Side chains at the interface between a nanobody and ClpS

Let us begin with a tyrosine. It sits on a helix of the target, the ATP-dependent Clp protease adapter protein ClpS from Helicobacter pylori, and in the starting model the framework and all three binding loops of a nanobody gathered around it. Every structure and binding outcome here was computed rather than measured.

The target sequence: MKMHQIPTPTMSQVIMLNDSITTAEFMVSALRDFFDKPLEEAQKLMLSIHRDGDGVCGVYPYEIAIYKAVCVRDKARARFPLRLMVQEVK

The starting nanobody: EVQLVESGGGLVQPGGSLTLSCAASGFTFGIALMAWYRQAPGKKRELVAGISPRGITHYADSVKGRFTISRDNAKNSVYLQMNSLRAEDTAVYYCAAILLSPRSGDVYDYWGQGTLVTVSS

Numbering runs sequentially along each chain and follows no antibody scheme, so our tyrosine is the target's Tyr67. Its helix also offered hydrophobic Ile66 and Val70, acidic Glu63 and Asp74, and basic Arg73 and Arg77. Nearby, a target strand from Arg83 to Gln87 lay against the binder's CDR3. Each trial started from the best design so far, which I will call the working design.

In the first trial, the L100F/V107D variant was predicted to be a far worse binder than the working design. In CDR3, Leu100 had rested on the target's Tyr62, Ile66 and Val86, while Val107 touched its Arg73 and Val86. With a bulkier ring and a new charge, no reliable complex emerged, and this trial could not divide the blame.

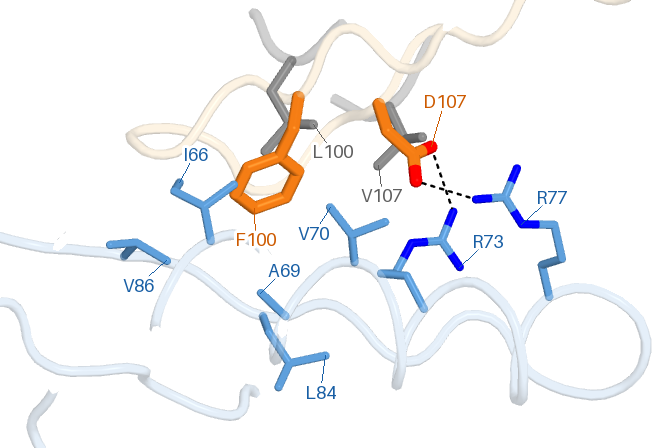
L100F/V107D near target Ile66, Val70, Arg73 and Val86, with the old binder laid onto the new pose, old side chains gray, new ones orange and target residues blue. These views use one predicted model apiece and draw its polar contacts as dashes; the text counts only contacts that most of the models share.

The predicted consequence of A35M/H58M was probably weaker binding, so the pair was dropped. In CDR1, Ala35 had only grazed the target's Tyr67, whereas methionine pressed against it and Val70. In CDR2, Met58 kept the histidine's contact with target Tyr67 but lost Ile64. The binder's Tyr37 also left target Val70 for Asp74, perhaps crowded out by Met35.

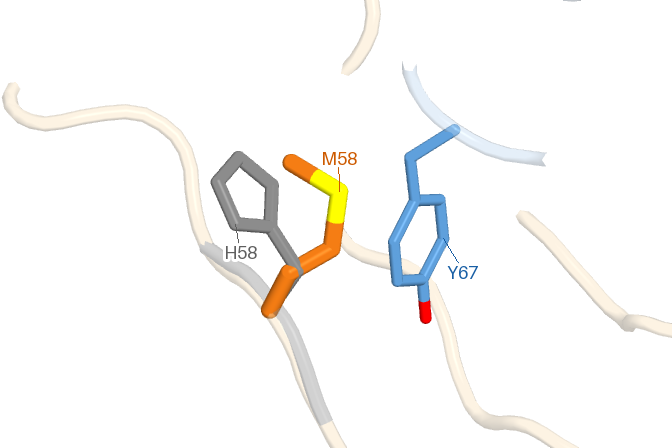
H58M beside target Tyr67, with the old binder laid onto the new pose.

The I56R/V107F variant showed essentially unchanged binding in the model. Arg56 in CDR2 formed a salt bridge with target Glu63, and Phe107 spread over target Ala69, Val70, Arg73 and Leu84. However, the backbone hydrogen bonds of binder positions 104 and 107 disappeared, as did the bridge from binder Asp109 to target Arg73. Gains and losses may have cancelled, and neither change was kept.

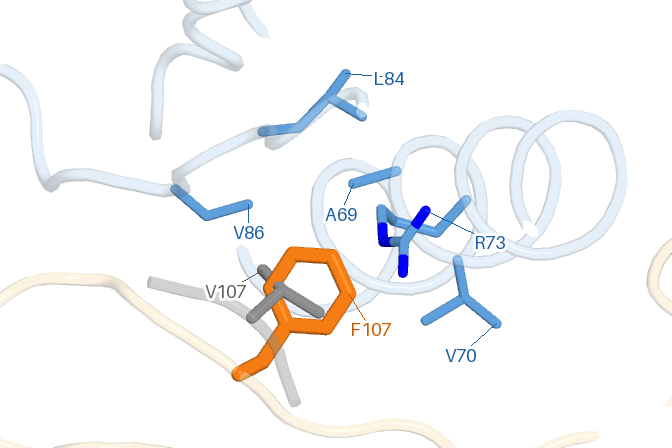
V107F among target Ala69, Val70, Arg73, Leu84 and Val86.

With L33W/S52L, the modelled association seemed to deteriorate sharply. Leu33 in CDR1 had fitted against target Glu63, Ile66 and Tyr67, and Ser52 in CDR2 had just brushed Glu63. Two larger side chains may have overfilled that space, but the variant had no trustworthy pose to inspect. The starting design stayed.

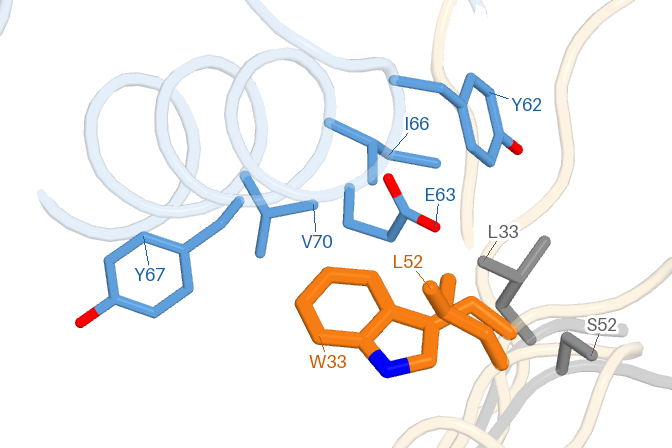
L33W/S52L near target Tyr62, Glu63, Ile66, Tyr67 and Val70.

L100F on its own appeared to compromise predicted binding severely, again leaving no dependable complex. This change was therefore enough to do great damage without V107D. I would infer that the space among target Tyr62, Ile66 and Val86 suits a branched leucine and cannot easily take a rigid ring.

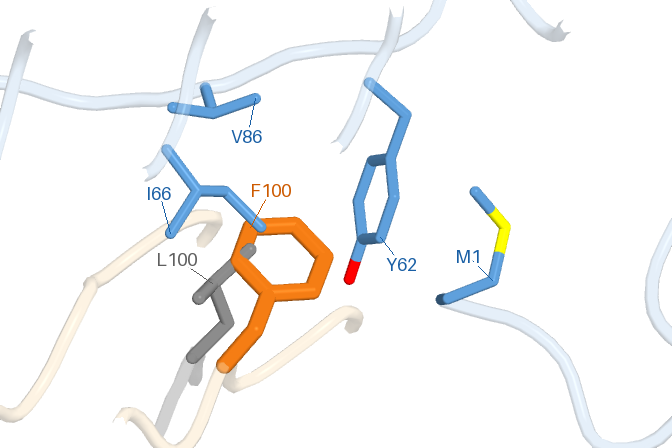
L100F with target Met1, Tyr62, Ile66 and Val86.

The I56V/V107L variant was computed to be a better binder, and it became the working design. The nanobody shifted on the target. Leu107 exchanged valine's contacts with target Arg73, Leu84 and Val86 for the helical patch of Ile66, Ala69 and Val70, natural partners for a longer aliphatic side chain. Val56 settled against target Glu63, which isoleucine had scarcely reached, and its backbone hydrogen bonded to target Tyr67, as did that of binder Gly50. In the framework, Tyr37 gained a hydrogen bond to target Asp74. Neither change could take the credit alone.

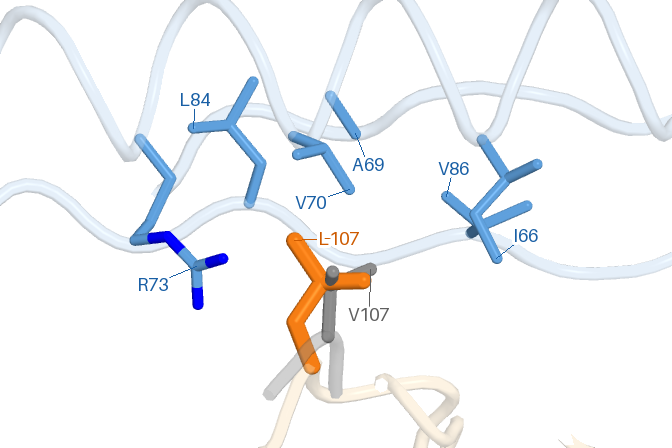
V107L among target Ile66, Ala69, Val70, Arg73, Leu84 and Val86.

The consequence of the reversal V56I was preserved binding, as predicted by the model. Isoleucine now made the same contact with target Glu63 and the same backbone bond to Tyr67, so its extra carbon seemed to matter little. The working design kept valine.

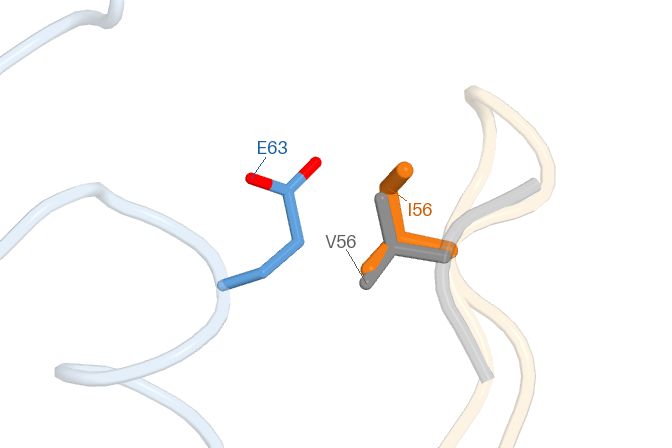
V56I beside target Glu63.

The other reversal, L107V, showed about the same predicted binding as the working design. The pose moved, and valine gave up the hydrophobic patch while recovering its backbone bonds to target Arg73 and Leu84. Binder Tyr37 returned from target Asp74 to Val70. Apparently two arrangements served about equally well, and neither reversal traced the earlier gain to a single change. Leu107 stayed.

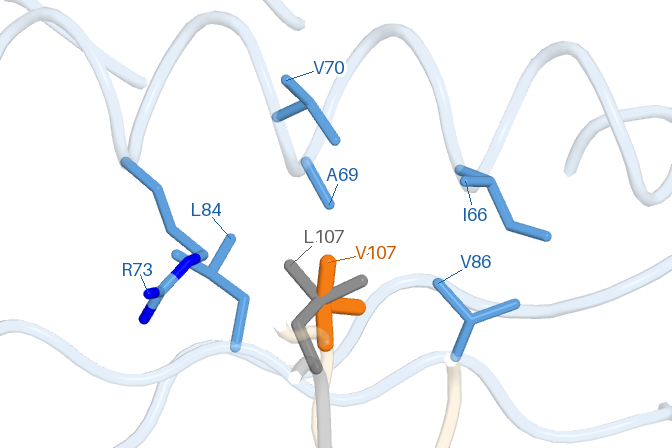
L107V with target Ile66, Ala69, Val70, Arg73, Leu84 and Val86.

With S104L, the computed association seemed to hold. This CDR3 position bonded to target Gln87 through its backbone, which leucine could do as well as serine. Elsewhere, binder Arg54 gained contact with target Pro9 and Glu63, while binder Leu100 lost target Tyr62. The change was not adopted.

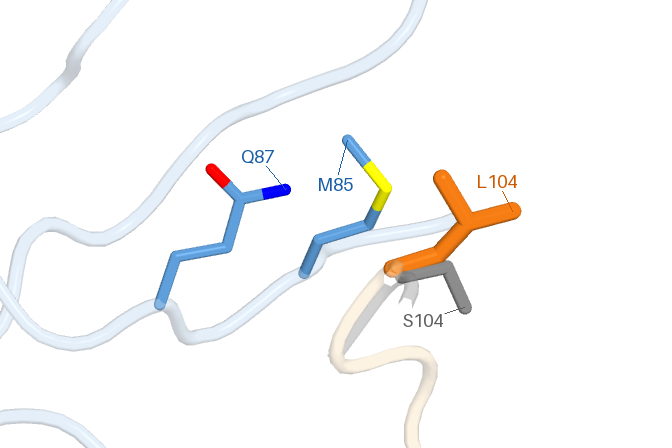
S104L near target Met85 and Gln87.

D109A appeared to compromise predicted binding drastically. In CDR3, Asp109 had formed salt bridges with the target's Arg73 and Arg77, and with alanine the nanobody could not be placed with any confidence. Since this was a lone change, the likely reading is that a carboxylate between those arginines anchors the loop. The aspartate was retained.

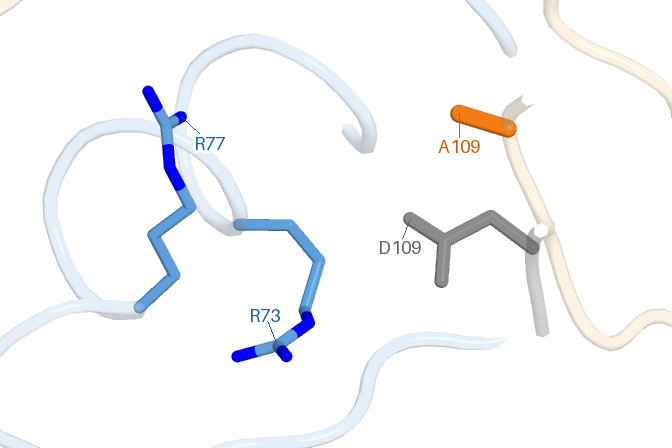
D109A facing target Arg73 and Arg77.

The S104F variant was expected to be about as good a binder as the working design, which it did not replace. The backbone bond to target Gln87 survived, and binder Leu100 again lost target Tyr62. Serine, leucine and phenylalanine had now behaved alike, suggesting that the side chain here contributes little.

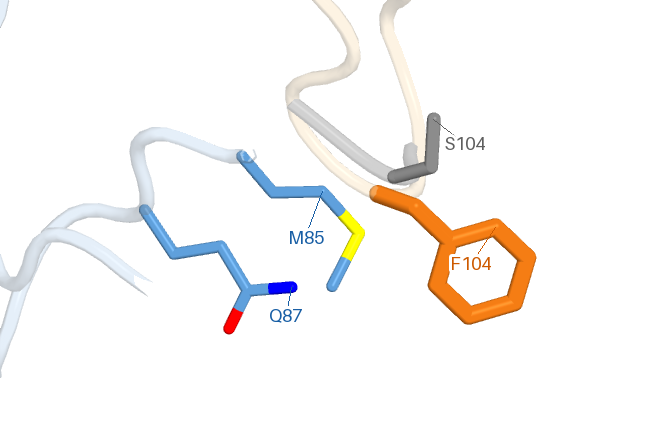
S104F near target Met85 and Gln87.

For R54K/H58Y, the modelled consequence was preserved binding. In CDR2, Arg54 had made a salt bridge with target Glu63, which lysine hardly reached. Tyr58 stayed against target Tyr67 and added hydrogen bonds to the backbone of Glu63 and Ile64, but binder Gly50 and Ile51 lost their backbone bonds to Tyr67. It looked like an even trade, and the pair was set aside.

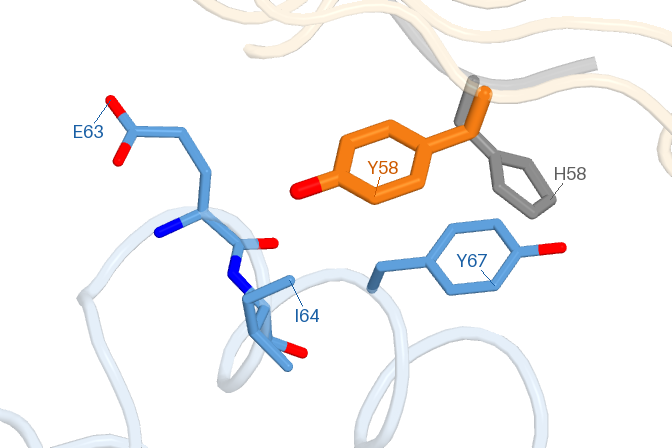
H58Y beside target Glu63, Ile64 and Tyr67.

The D106E variant showed improved binding in the prediction and was carried forward. In CDR3, aspartate had paired with target Arg83 and touched Met85. Glutamate kept the salt bridge and lay against Arg83 itself, while neighbouring Leu107 gained a backbone-to-backbone hydrogen bond with target Leu84. Plausibly, the extra methylene let the charges meet while the loop lined up better with the strand.

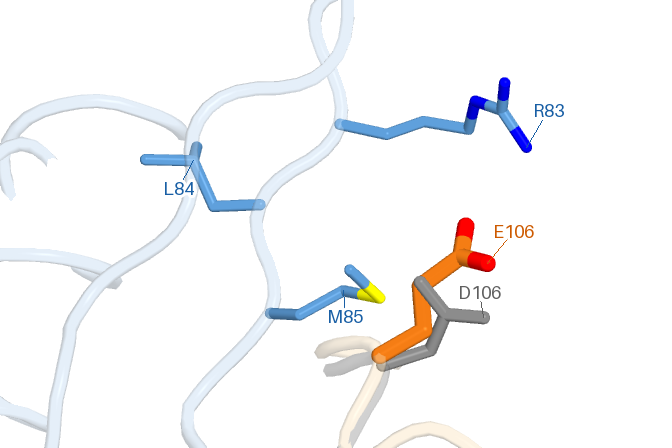
D106E alongside target Arg83, Leu84 and Met85.

With G30N, the predicted association seemed to hold steady. Neither glycine nor asparagine at this CDR1 position made lasting contact with the target. Binder Arg54 picked up contacts with target Pro7 and Glu63, to no evident benefit, and glycine remained.

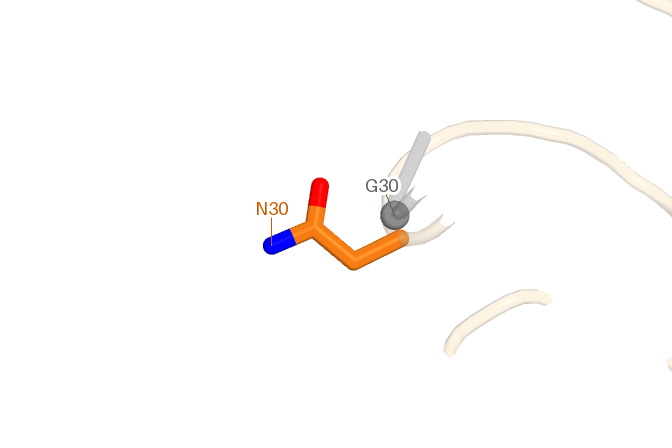
G30N, with no target residue close enough to be drawn.

By the calculation, S52A appeared to be neutral. Alanine still touched target Glu63 but lacked the hydroxyl for serine's hydrogen bond. The binder also lost the Arg54 bridge to Glu63 and the Leu107 bond to target Leu84, while its Phe27 and Ile31 reached target Lys2 and Gln5. Those new contacts may have compensated. Serine stayed, though its hydrogen bond seemed dispensable.

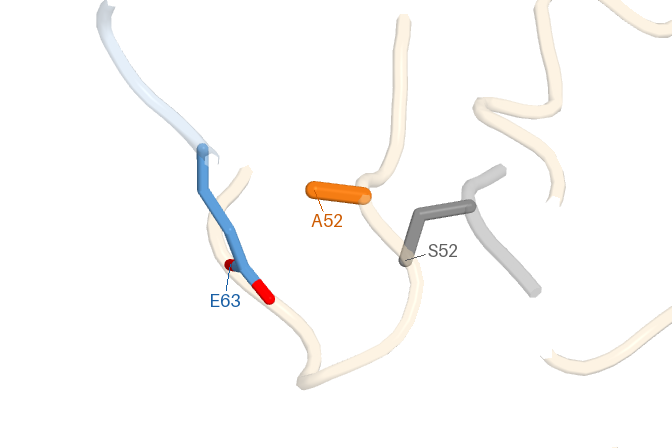
S52A beside target Glu63.

The L33F variant was predicted to bind about as well as the working design, and was not taken up. Leucine had leaned on target Tyr67, whereas phenylalanine leaned on Ile66. An aromatic ring was thus tolerated here, although that does not tell us whether the larger tryptophan or S52L caused the earlier loss.

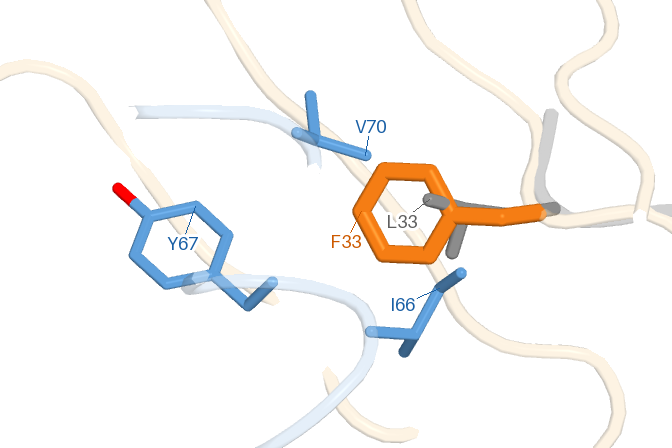
L33F near target Ile66, Tyr67 and Val70.

The computed consequence of S52K/L107V was weakened binding, and both changes were discarded. Lys52 replaced serine's hydrogen bond to target Glu63 with a salt bridge, but binder Arg54 lost its own bridge to that residue. The pose shifted, Val107 lay against target Arg73, Met85 and Val86 instead of Ala69 and Val70, and binder Tyr37 let go of target Asp74. Since L107V had been neutral in an earlier background, I suspect competition between two positive side chains for one glutamate, but S52K was never tested alone.

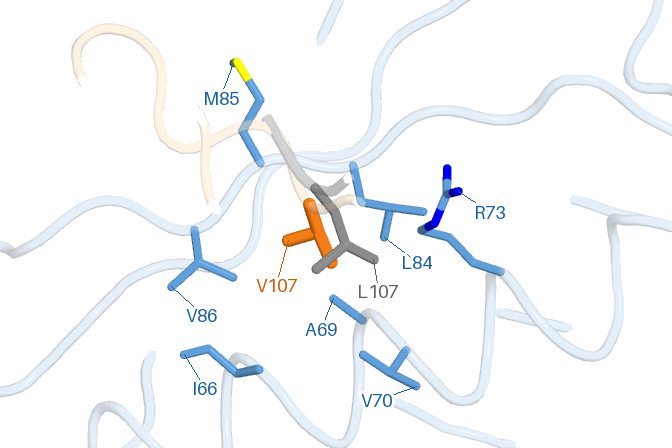
L107V among target Ala69, Val70, Arg73, Leu84, Met85 and Val86.

The G105D variant showed no real difference in modelled binding. This CDR3 position kept its backbone pairing with target Val86, and aspartate added a hydrogen bond to target Gln87, while binder Ser104 lost its own. One bond apparently substituted for another, and glycine was kept.

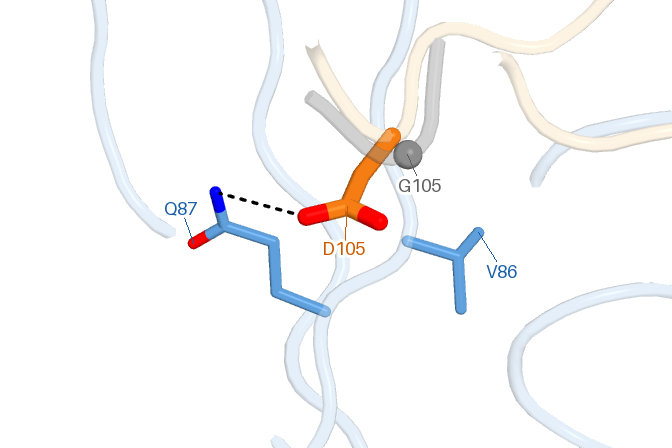
G105D alongside target Val86 and Gln87.

With H58M alone, the predicted association seemed to improve slightly, and the change joined the working design. Histidine and methionine both rested on target Tyr67, so the contacts do not explain the gain, though a flexible, nonpolar side chain may fit that ring more comfortably. This points to A35M as the likelier burden in the second trial, bearing in mind that the background had since changed.

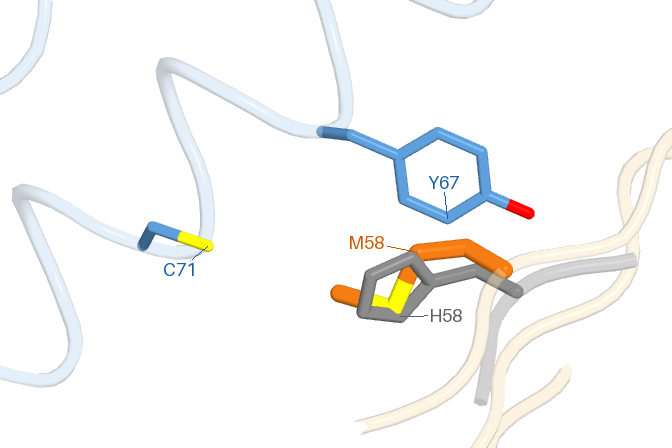
H58M beside target Tyr67 and Cys71.

The best design overall therefore carried I56V/H58M/D106E/V107L. It was predicted to bind far better than the start, and its interface was modelled with confidence.

Its sequence: EVQLVESGGGLVQPGGSLTLSCAASGFTFGIALMAWYRQAPGKKRELVAGISPRGVTMYADSVKGRFTISRDNAKNSVYLQMNSLRAEDTAVYYCAAILLSPRSGELYDYWGQGTLVTVSS

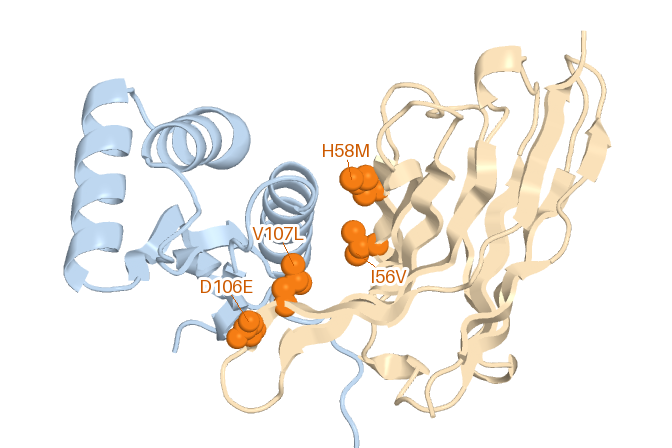
The whole final complex, with the target pale blue, the binder pale orange and the side chains that differ from the start as orange spheres.

So what does this target want from a binder? In CDR3, the predictions favour aspartate at 109 to meet target Arg73 and Arg77, and glutamate over aspartate at 106 to meet target Arg83. They favour aliphatic side chains on the target's hydrophobic surface: Ile98 on Val70, Leu100 among Tyr62, Ile66 and Val86, and Leu107 on Ile66, Ala69 and Val70, with valine a workable alternative at 107. The backbone at binder positions 105 and 107 pairs with the target strand. Around target Tyr67, the favoured arrangement combines CDR2 backbone hydrogen bonds with leucine or phenylalanine at binder position 33 and, by a small margin, methionine at 58. Binder Ser52, Arg54 and a valine or isoleucine at 56 attend to target Glu63, and framework Tyr37 to target Asp74.

Binder positions 30, 104 and 105 accepted the changes tried without predicted benefit. The predictions argue most clearly against phenylalanine at 100 and against removing the carboxylate at 109. They also disfavour enlarging 33 and 52 together, combining lysine at 52 with valine at 107 and, more tentatively, placing methionine at 35.